# Swapping side chains on a minibinder for a thioredoxin domain-containing protein

The target was a thioredoxin domain-containing protein from Betaproteobacteria.

Target sequence: MSDMRRAMRRRVLTSIGGLAAATLAPAVCATARAGSPDDRFEAIDLAAPPPPALRRALDPLRGRAVLVNFWATWCEPCRTEMPALVSLDEAEPAIALVTVAVADRMDEVRRFFADHLVDPIVVADPEQVISRAWDVSYLPTTLLLDAAHQPRLRVRGEIDWHTDAVRARIRAFAGRSPAHA

Starting binder: MMEFEDFPPNPAEVRAYLRANADKPEFLSYAQRFYDYLKQKAKAEPPGEARDAYREMKFAVREVYLEARARR

Modelled complex:
Amino acid sequence: MSDMRRAMRRRVLTSIGGLAAATLAPAVCATARAGSPDDRFEAIDLAAPPPPALRRALDPLRGRAVLVNFWATWCEPCRTEMPALVSLDEAEPAIALVTVAVADRMDEVRRFFADHLVDPIVVADPEQVISRAWDVSYLPTTLLLDAAHQPRLRVRGEIDWHTDAVRARIRAFAGRSPAHA
Amino acid sequence: MMEFEDFPPNPAEVRAYLRANADKPEFLSYAQRFYDYLKQKAKAEPPGEARDAYREMKFAVREVYLEARARR
């Protein structure tokens, strides 16, 4: 079982469906992406409005596309990617970063920020109200919101936010959905 | 170590000074305080060249701080 899975993952598009269908693009299925060969950016359509605490953080950013990163200090891959996310936000004026600290203590969150000299916008989600409302059950998860702050793309798991490919993808995303009042 | 207000608004010079002093015992705490100083200075400025200068210096401080921390 695991050997077949491992071999199929080394060969793009050899599984009985699942991620292999991503190359077909226009399909209706949940695995069909917007035709992108980049499996990490999954198209989503979340209808739920942001809960009040998240909306309050988003309101000053109206008109800008936003990365919403769900993380926790007890999540090692979350900690690993956070400095790169902050650096991306600082380098890319077309997008803003909001972090949501899931099921975490804010004193631990502030200690992590101090230890890594990062200062992102943070929204506390100690009871997982925000993460549940936006169907986030995996850490880290990053949602990409358009300029009207509608969630459009999801990245589950850590990625290298510094790469040219990721930066280009984010700029294209931000330019595709200009702000509308 | 140098007083924070005496740094010119030049990220390259900040990086060079900090790298030259990165092995001193007090360096990590100094860099943390310098980062906080620059954060407050940037926050106090309206959008413009002064804010951008403080932000760029702040980024340089974090870069060298993380390099030095990783070596310890």
């Amino acid at each position: 079982m695991s050997d077949m899975r491992r071999a199929m993952r080394r060969r793009v598009l050899t599984s009985i469906g699942g991620l292999a269908a991503a190359t077909l693009a226009p399909a209706v299925c949940a695995t069909a992406r917007a035709g992108s060969p980049d499996d990490r950016f999954e198209a989503i359509d979340l209808a739920a409005p942001p809960p009040p605490a998240l909306r309050r953080a988003l309101d000053p950013l109206r008109g800008r596309a936003v990365l919403v990163n769900f993380w926790a200090t007890w999540c090692e891959p979350c900690r690993t990617e956070m400095p790169a996310l902050v650096s991306l936000d600082e380098a890319e004026p077309a997008i803003a970063l909001v972090t949501v600290a899931v099921a975490d203590r804010m004193d631990e969150v502030r200690r992590f920020f101090a230890d890594h000299l990062v200062d992102p916008i943070v929204v506390a989600d100690p009871e997982q109200v925000i993460s549940r409302a936006w169907d986030v059950s995996y850490l880290p998860t990053t949602l990409l919101l358009d300029a009207a702050h509608q969630p459009r793309l999801r990245v589950r798991g850590e990625i290298d936010w510094h790469t040219d490919a990721v930066r280009a993808r984010i700029r294209a995303f931000a330019g595709r959905s200009p702000a509308h009042a | 170590m140098m007083e924070f207000e005496d740094f010119p608004p030049n990220p390259a010079e900040v990086r060079a000074y900090l790298r030259a002093n990165a092995d001193k015992p007090e360096f990590l705490s100094y860099a943390q305080r310098f980062y906080d100083y620059l954060k407050q200075k940037a926050k106090a400025e309206p959008p413009g060249e002064a804010r951008d200068a403080y932000r760029e210096m702040k980024f340089a401080v974090r870069e060298v701080y993380l390099e030095a921390r990783a070596r310890r």

All structures and binding changes described here were predicted by computation, not observed in experiments.

## Lys39Gly, Arg62Gln and Tyr65Asp

The first candidate put glycine in place of the binder's Lys39, glutamine in place of Arg62 and aspartate in place of Tyr65, and its predicted affinity was much lower. It could not be placed reliably on the target.

In the starting design, Lys39 on helix 2 had formed a salt bridge with target Asp119. On helix 3, Arg62 had paired with target Glu90, hydrogen-bonded to Ser87 and the Leu117 backbone, and rested against Leu117 and Val118. Binder Tyr65 had touched target Leu117 and hydrogen-bonded to the Asp115 backbone. The starting design remained the template, the best design so far and the basis for the next candidate.

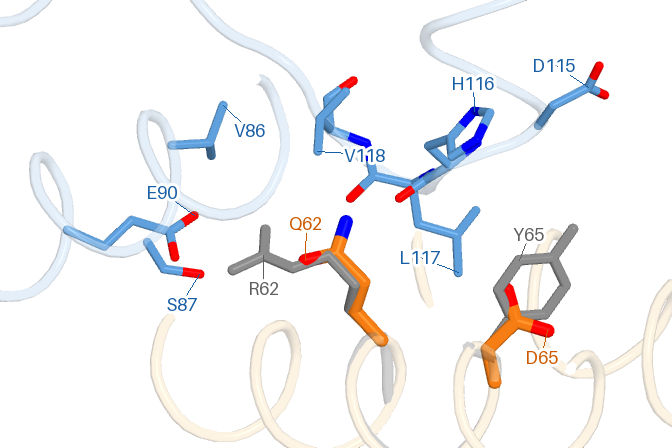
Binder swaps Arg62Gln and Tyr65Asp (old side chains gray, new ones orange) with target residues including Glu90, Asp115 and Leu117 (blue). These views use one predicted model apiece and draw its polar contacts as dashes; the discussion ignores those that don't recur across predictions.

## Tyr35His, Pro47Asp and Arg55Gln

Histidine in place of Tyr35, aspartate in place of Pro47 and glutamine in place of Arg55 gave a better predicted binder. On helix 2, His35 still lay against target Leu117, though without tyrosine's hydrogen bond to its backbone. Loop position 47 made no lasting contact, and position 55 on helix 3 only grazed target Glu90, before and after. Binder Phe59 gained a contact with target Ala91, but no single swap could be credited. All three entered the template.

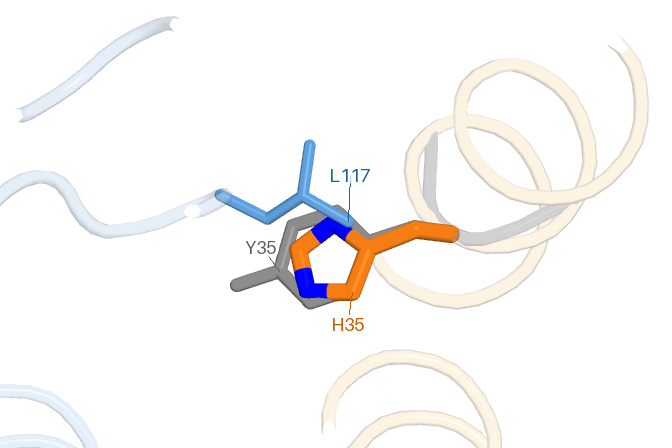
Binder swap Tyr35His beside target Leu117.

## Lys58Tyr, Phe59Leu and Arg62Asn

With tyrosine in place of Lys58, leucine in place of Phe59 and asparagine in place of Arg62, predicted affinity was far lower, and no dependable complex emerged. Phe59 had covered target Ser87, Glu90 and Ala91, while Lys58 and Arg62 had both formed salt bridges with Glu90. These helix 3 swaps removed that acid's positive partners, a plausible cause.

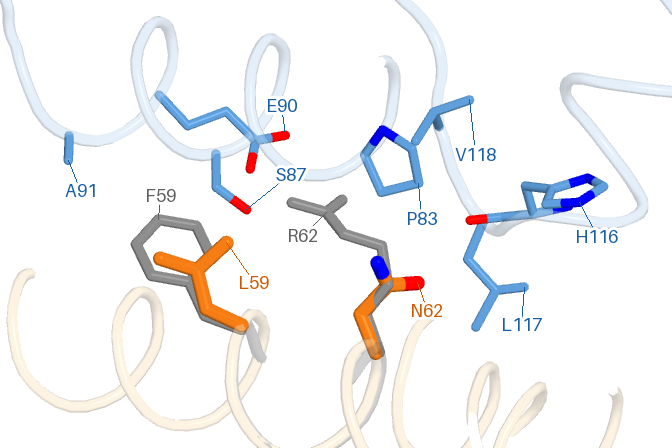
Binder swaps Arg62Asn and Phe59Leu near target Ser87, Glu90 and Ala91.

## Lys39Arg, Lys58Arg and Arg62Lys

Arginine in place of both Lys39 and Lys58, with lysine in place of Arg62, made a much poorer predicted binder despite preserving every charge. Arg39 brushed target Asp119 as lysine had, and Arg58 kept the bridge to Glu90. Lys62, however, merely touched target Leu117, losing arginine's polar bonds. The binder shifted, and its Phe59 and Leu66 lost contacts too.

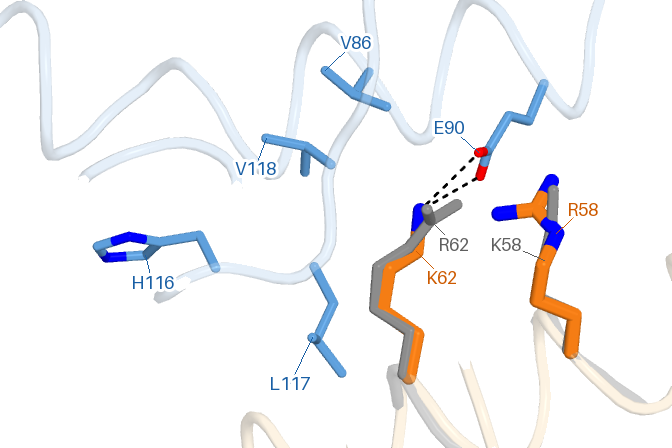
Binder swaps Arg62Lys and Lys58Arg with target Glu90, Leu117 and Val118.

## Phe59Arg

Predicted affinity was higher with arginine in place of Phe59. This helix 3 position touched target Ser87, Glu90 and Ala91 either way, so the contacts alone did not explain the gain. Arginine's long stem can pack against a surface, and its charge may have suited nearby Glu90, although no salt bridge appeared. Arg59 joined the template.

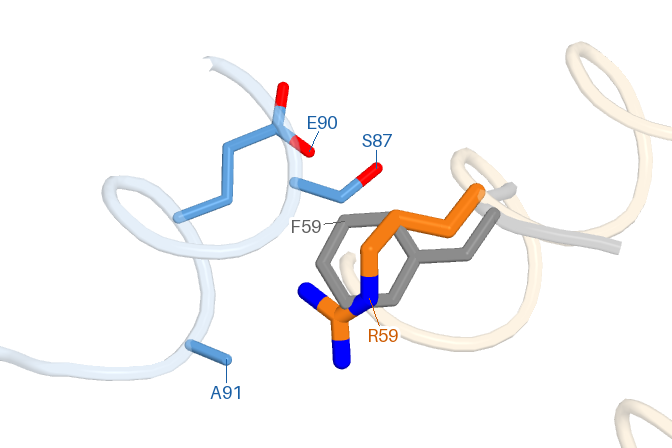
Binder swap Phe59Arg with target Ser87, Glu90 and Ala91.

## His35Asn, Lys39Arg and Arg62Gln

This candidate carried asparagine in place of His35, arginine in place of Lys39 and glutamine in place of Arg62. It was a far poorer predicted binder, with no settled position on the target. In the template, His35 had now shown a hydrogen bond to the target's Leu117 backbone, and Lys39 had paired with Asp119. Arg62 was again a suspect, since the shorter, neutral glutamine cannot form its salt bridge.

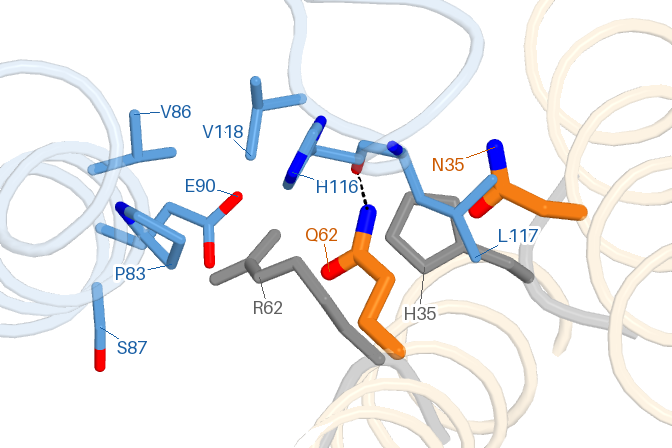
Binder swaps Arg62Gln and His35Asn near target Ser87, Glu90 and Leu117.

## Gln32Leu, Arg59Gln and Leu66Phe

Leucine in place of Gln32, glutamine in place of Arg59 and phenylalanine in place of Leu66 left predicted affinity much lower and the binding geometry uncertain. Gln32 on helix 2 had touched target Leu117, and Leu66 on helix 3 had nestled against target Pro83 and His116. A bulky ring might have crowded that spot, but the other swaps could equally have been responsible.

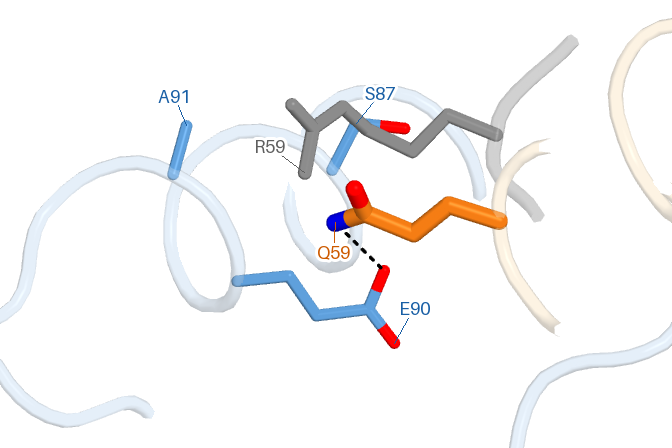
Binder swap Arg59Gln with target Ser87, Glu90 and Ala91.

## Glu56Ala

Alanine in place of Glu56 left predicted affinity essentially unchanged. Neither side chain at this helix 3 position held a contact with the target, so there was probably little to lose. The template kept Glu56.

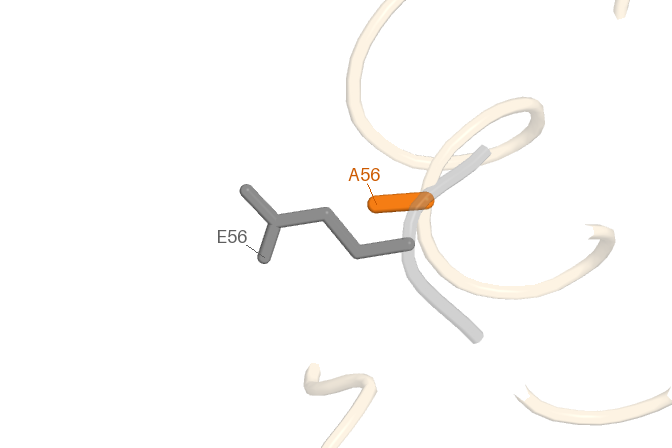
Binder swap Glu56Ala, with no target residue close enough to draw.

## Gln32Met, Arg62Ala and Arg69Met

Methionine in place of both Gln32 and Arg69, with alanine in place of Arg62, yielded a much poorer predicted binder that found no convincing placement. Arg69, late in helix 3, had formed a salt bridge with target Asp115. Neutral methionine could not reproduce that, and alanine had neither the reach nor the polar groups of Arg62.

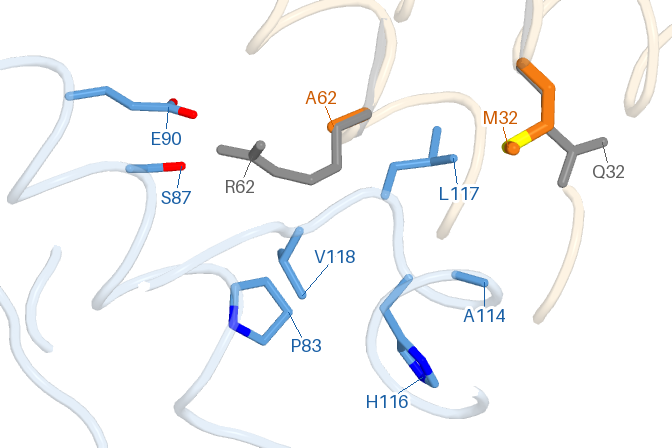
Binder swaps Arg62Ala and Gln32Met near target Glu90, Leu117 and Val118.

## Arg59Leu, Leu66Asn and Arg69Phe

With leucine in place of Arg59, asparagine in place of Leu66 and phenylalanine in place of Arg69, predicted affinity stayed about level. Leu59 kept target Ser87 and Glu90 but lost Ala91. Phe69 traded the bridge to target Asp115 for packing on His116, and binder Lys39 lost its bridge to Asp119. Asn66 retained leucine's contacts and added a hydrogen bond to the target's His116 backbone, perhaps offsetting those losses. The template was unchanged.

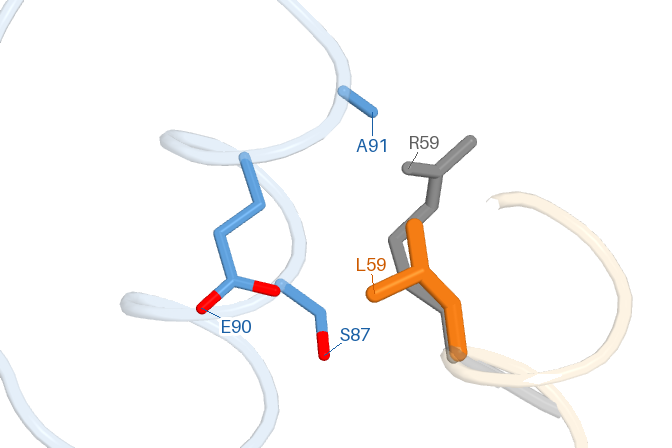
Binder swap Arg59Leu with target Ser87, Glu90 and Ala91.

## Lys39His, Arg59Leu and Arg69His

Predicted affinity was far lower with histidine in place of both Lys39 and Arg69 and leucine in place of Arg59. Histidine is shorter and usually neutral, and the salt bridges to target Asp119 and Asp115 both vanished. Leu59 touched only target Ser87. The previous candidate had also lacked those bridges, so the difference may have been that nothing compensated here.

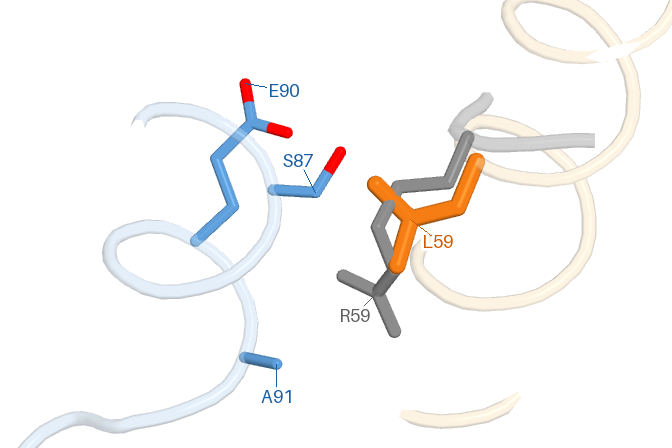
Binder swap Arg59Leu beside target Ser87, Glu90 and Ala91.

## Gln32Glu, His35Tyr and Arg69Phe

Glutamate in place of Gln32, tyrosine in place of His35 and phenylalanine in place of Arg69 produced a much poorer predicted binder, with no trustworthy structure of the complex. The swaps altered helix 2's contacts with target Leu117 and removed the charge facing Asp115. Tyr35 and Phe69 had each been accommodated before, which pointed to Glu32 or the combination.

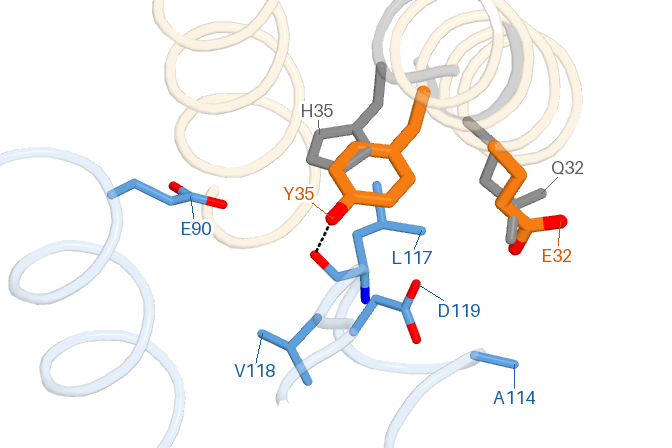
Binder swaps His35Tyr and Gln32Glu near target Leu117, Val118 and Asp119.

## Leu66Ile

With only isoleucine in place of Leu66, predicted affinity was much lower. Ile66 scarcely reached target Pro83 and His116. Binder Arg62 also stopped packing against target Leu117, and Tyr65 lost its hydrogen bond to the Asp115 backbone. Isoleucine branches closer to the main chain than leucine, which may have changed how helix 3 sat in this template.

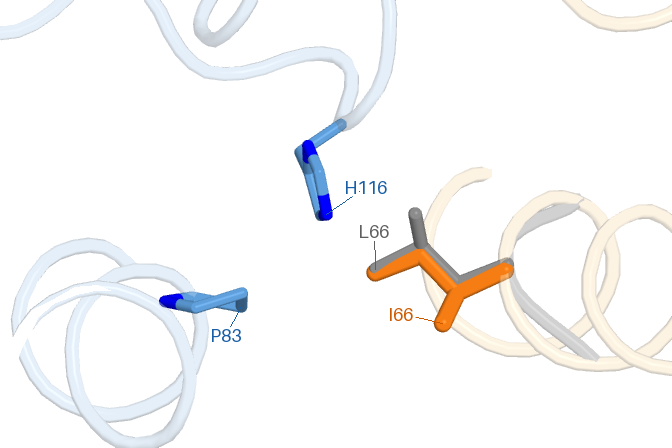
Binder swap Leu66Ile with target Pro83 and His116.

## Gln32Glu, Lys39His and Arg59His

This candidate had glutamate in place of Gln32 and histidine in place of both Lys39 and Arg59, and it was a far poorer predicted binder. Glu32 only skimmed target Leu117, His39 lost the bridge to Asp119, and binder Tyr65 lost its backbone hydrogen bond. His59 gave up target Ala91 but hydrogen-bonded to Glu90, which binder Gln55 now also packed against. Those additions apparently did not make up the deficit.

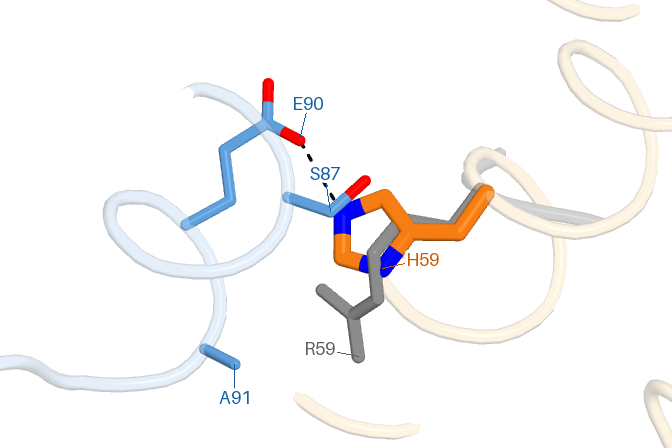
Binder swap Arg59His with target Ser87, Glu90 and Ala91.

## Arg19Glu, Gln32Glu and Leu66Ile

Glutamate in place of both Arg19 and Gln32, with isoleucine in place of Leu66, gave higher predicted affinity. Position 19 on helix 1 made no lasting target contact either way, and Glu32 hardly touched target Leu117. This time Ile66 sat against target Pro83 and His116. Binder Gln55 and Lys58 gained packing on target Glu90, and Gln55 hydrogen-bonded to its backbone.

Arg62 and Tyr65 lost the same contacts as with Ile66 alone, so those losses could not fully explain that earlier result. A closer fit around target Glu90 may have helped, but which swap produced it was unclear. All three were carried into the template.

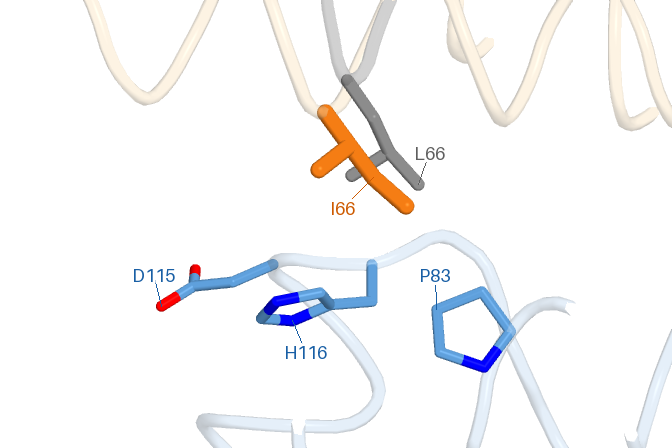
Binder swap Leu66Ile with target Pro83, Asp115 and His116.

## Arg62Lys

Lysine in place of Arg62, with nothing else changed, made a much poorer predicted binder whose position on the target was unresolved. Arg62 had packed against target Pro83 and Val118 while bonding to Ser87, Glu90 and the Leu117 backbone. Its flat guanidinium group can donate hydrogen bonds in several directions across a span that lysine's amine cannot cover. This isolated swap suggested that positive charge alone was insufficient.

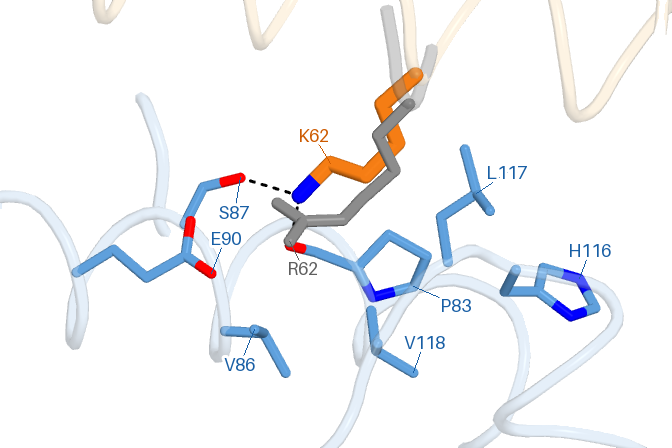
Binder swap Arg62Lys with target Ser87, Glu90, Leu117 and Val118.

## Lys58His, Tyr65Trp and Arg69Pro

With histidine in place of Lys58, tryptophan in place of Tyr65 and proline in place of Arg69, predicted affinity was far lower, and no reliable arrangement was found. The swaps removed the side chains that had bridged to target Glu90 and Asp115 and enlarged the ring against Leu117. Proline, lacking a backbone amide hydrogen, may also have distorted helix 3.

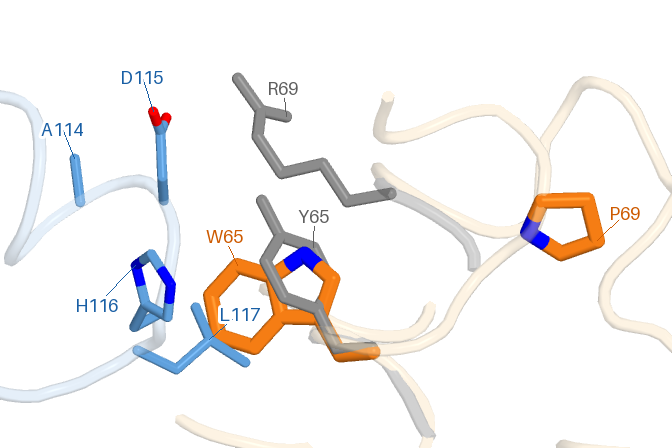
Binder swaps Tyr65Trp and Arg69Pro near target Asp115, His116 and Leu117.

## Glu32Ser, Glu56Gln and Lys58Arg

Serine in place of Glu32, glutamine in place of Glu56 and arginine in place of Lys58 made a comparable predicted binder. Position 32 remained marginal to target Leu117, and Arg58 preserved the packing and salt bridge with Glu90. Gln56 lost a bridge to target Arg167 that Glu56 had made in this template, and binder His35 lost its hydrogen bond, with little net effect. The swaps were not kept.

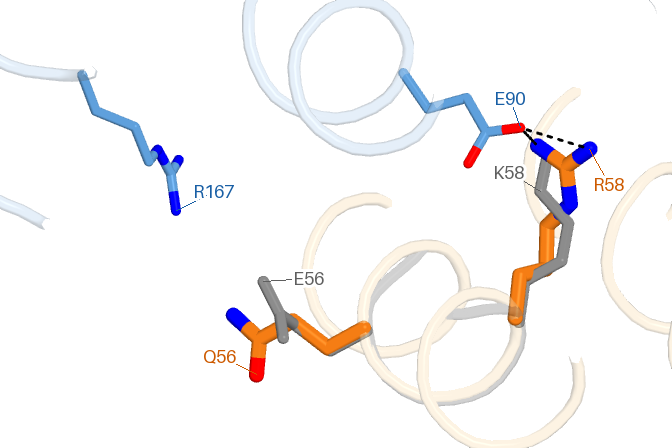
Binder swaps Lys58Arg and Glu56Gln with target Glu90 and Arg167.

## The final design

The best design was the last template, a far better predicted binder than the start, with a confidently modelled interface. It carried the new residues Glu19, Glu32, His35, Asp47, Gln55, Arg59 and Ile66.

Final binder: MMEFEDFPPNPAEVRAYLEANADKPEFLSYAERFHDYLKQKAKAEPDGEARDAYQEMKRAVREVYIEARARR

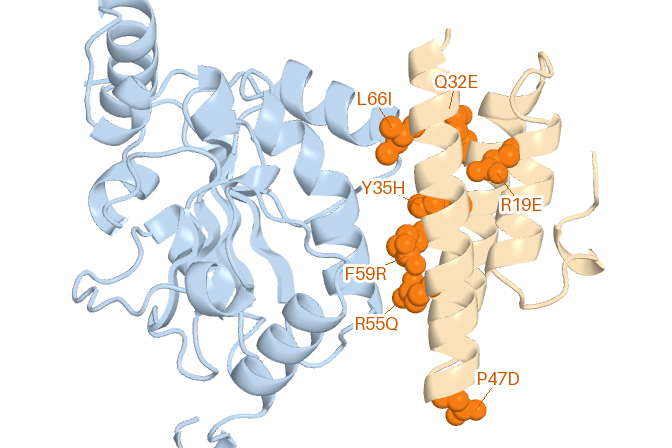
The final complex, with the target pale blue, the binder pale orange and side chains that differ from the start as orange spheres.

## What this target wants from a binder

Above all, the predictions favored arginine at binder position 62, linking target Ser87 and Glu90 to the Leu117 backbone. Every candidate that replaced it was a much poorer predicted binder. Around target Glu90, they also favored lysine or arginine at binder position 58 and accommodated polar Gln55. Arginine was preferred over phenylalanine at 59, where it finally packed against target Ser87 and His162.

The binder's His35 and Tyr65 provided rings against target Leu117. Position 66 needed to fit against target Pro83 and His116, and a medium-sized side chain could do so, although isoleucine's effect depended on the accompanying swaps. Binder Arg69 paired with target Asp115 and Glu56 with Arg167, but each bridge could be lost in some combination at little predicted cost.

The predictions argued against stripping several positive charges from beside the target's acidic residues without new contacts in return, and against assuming that similar side chains, such as lysine and arginine or leucine and isoleucine, are interchangeable.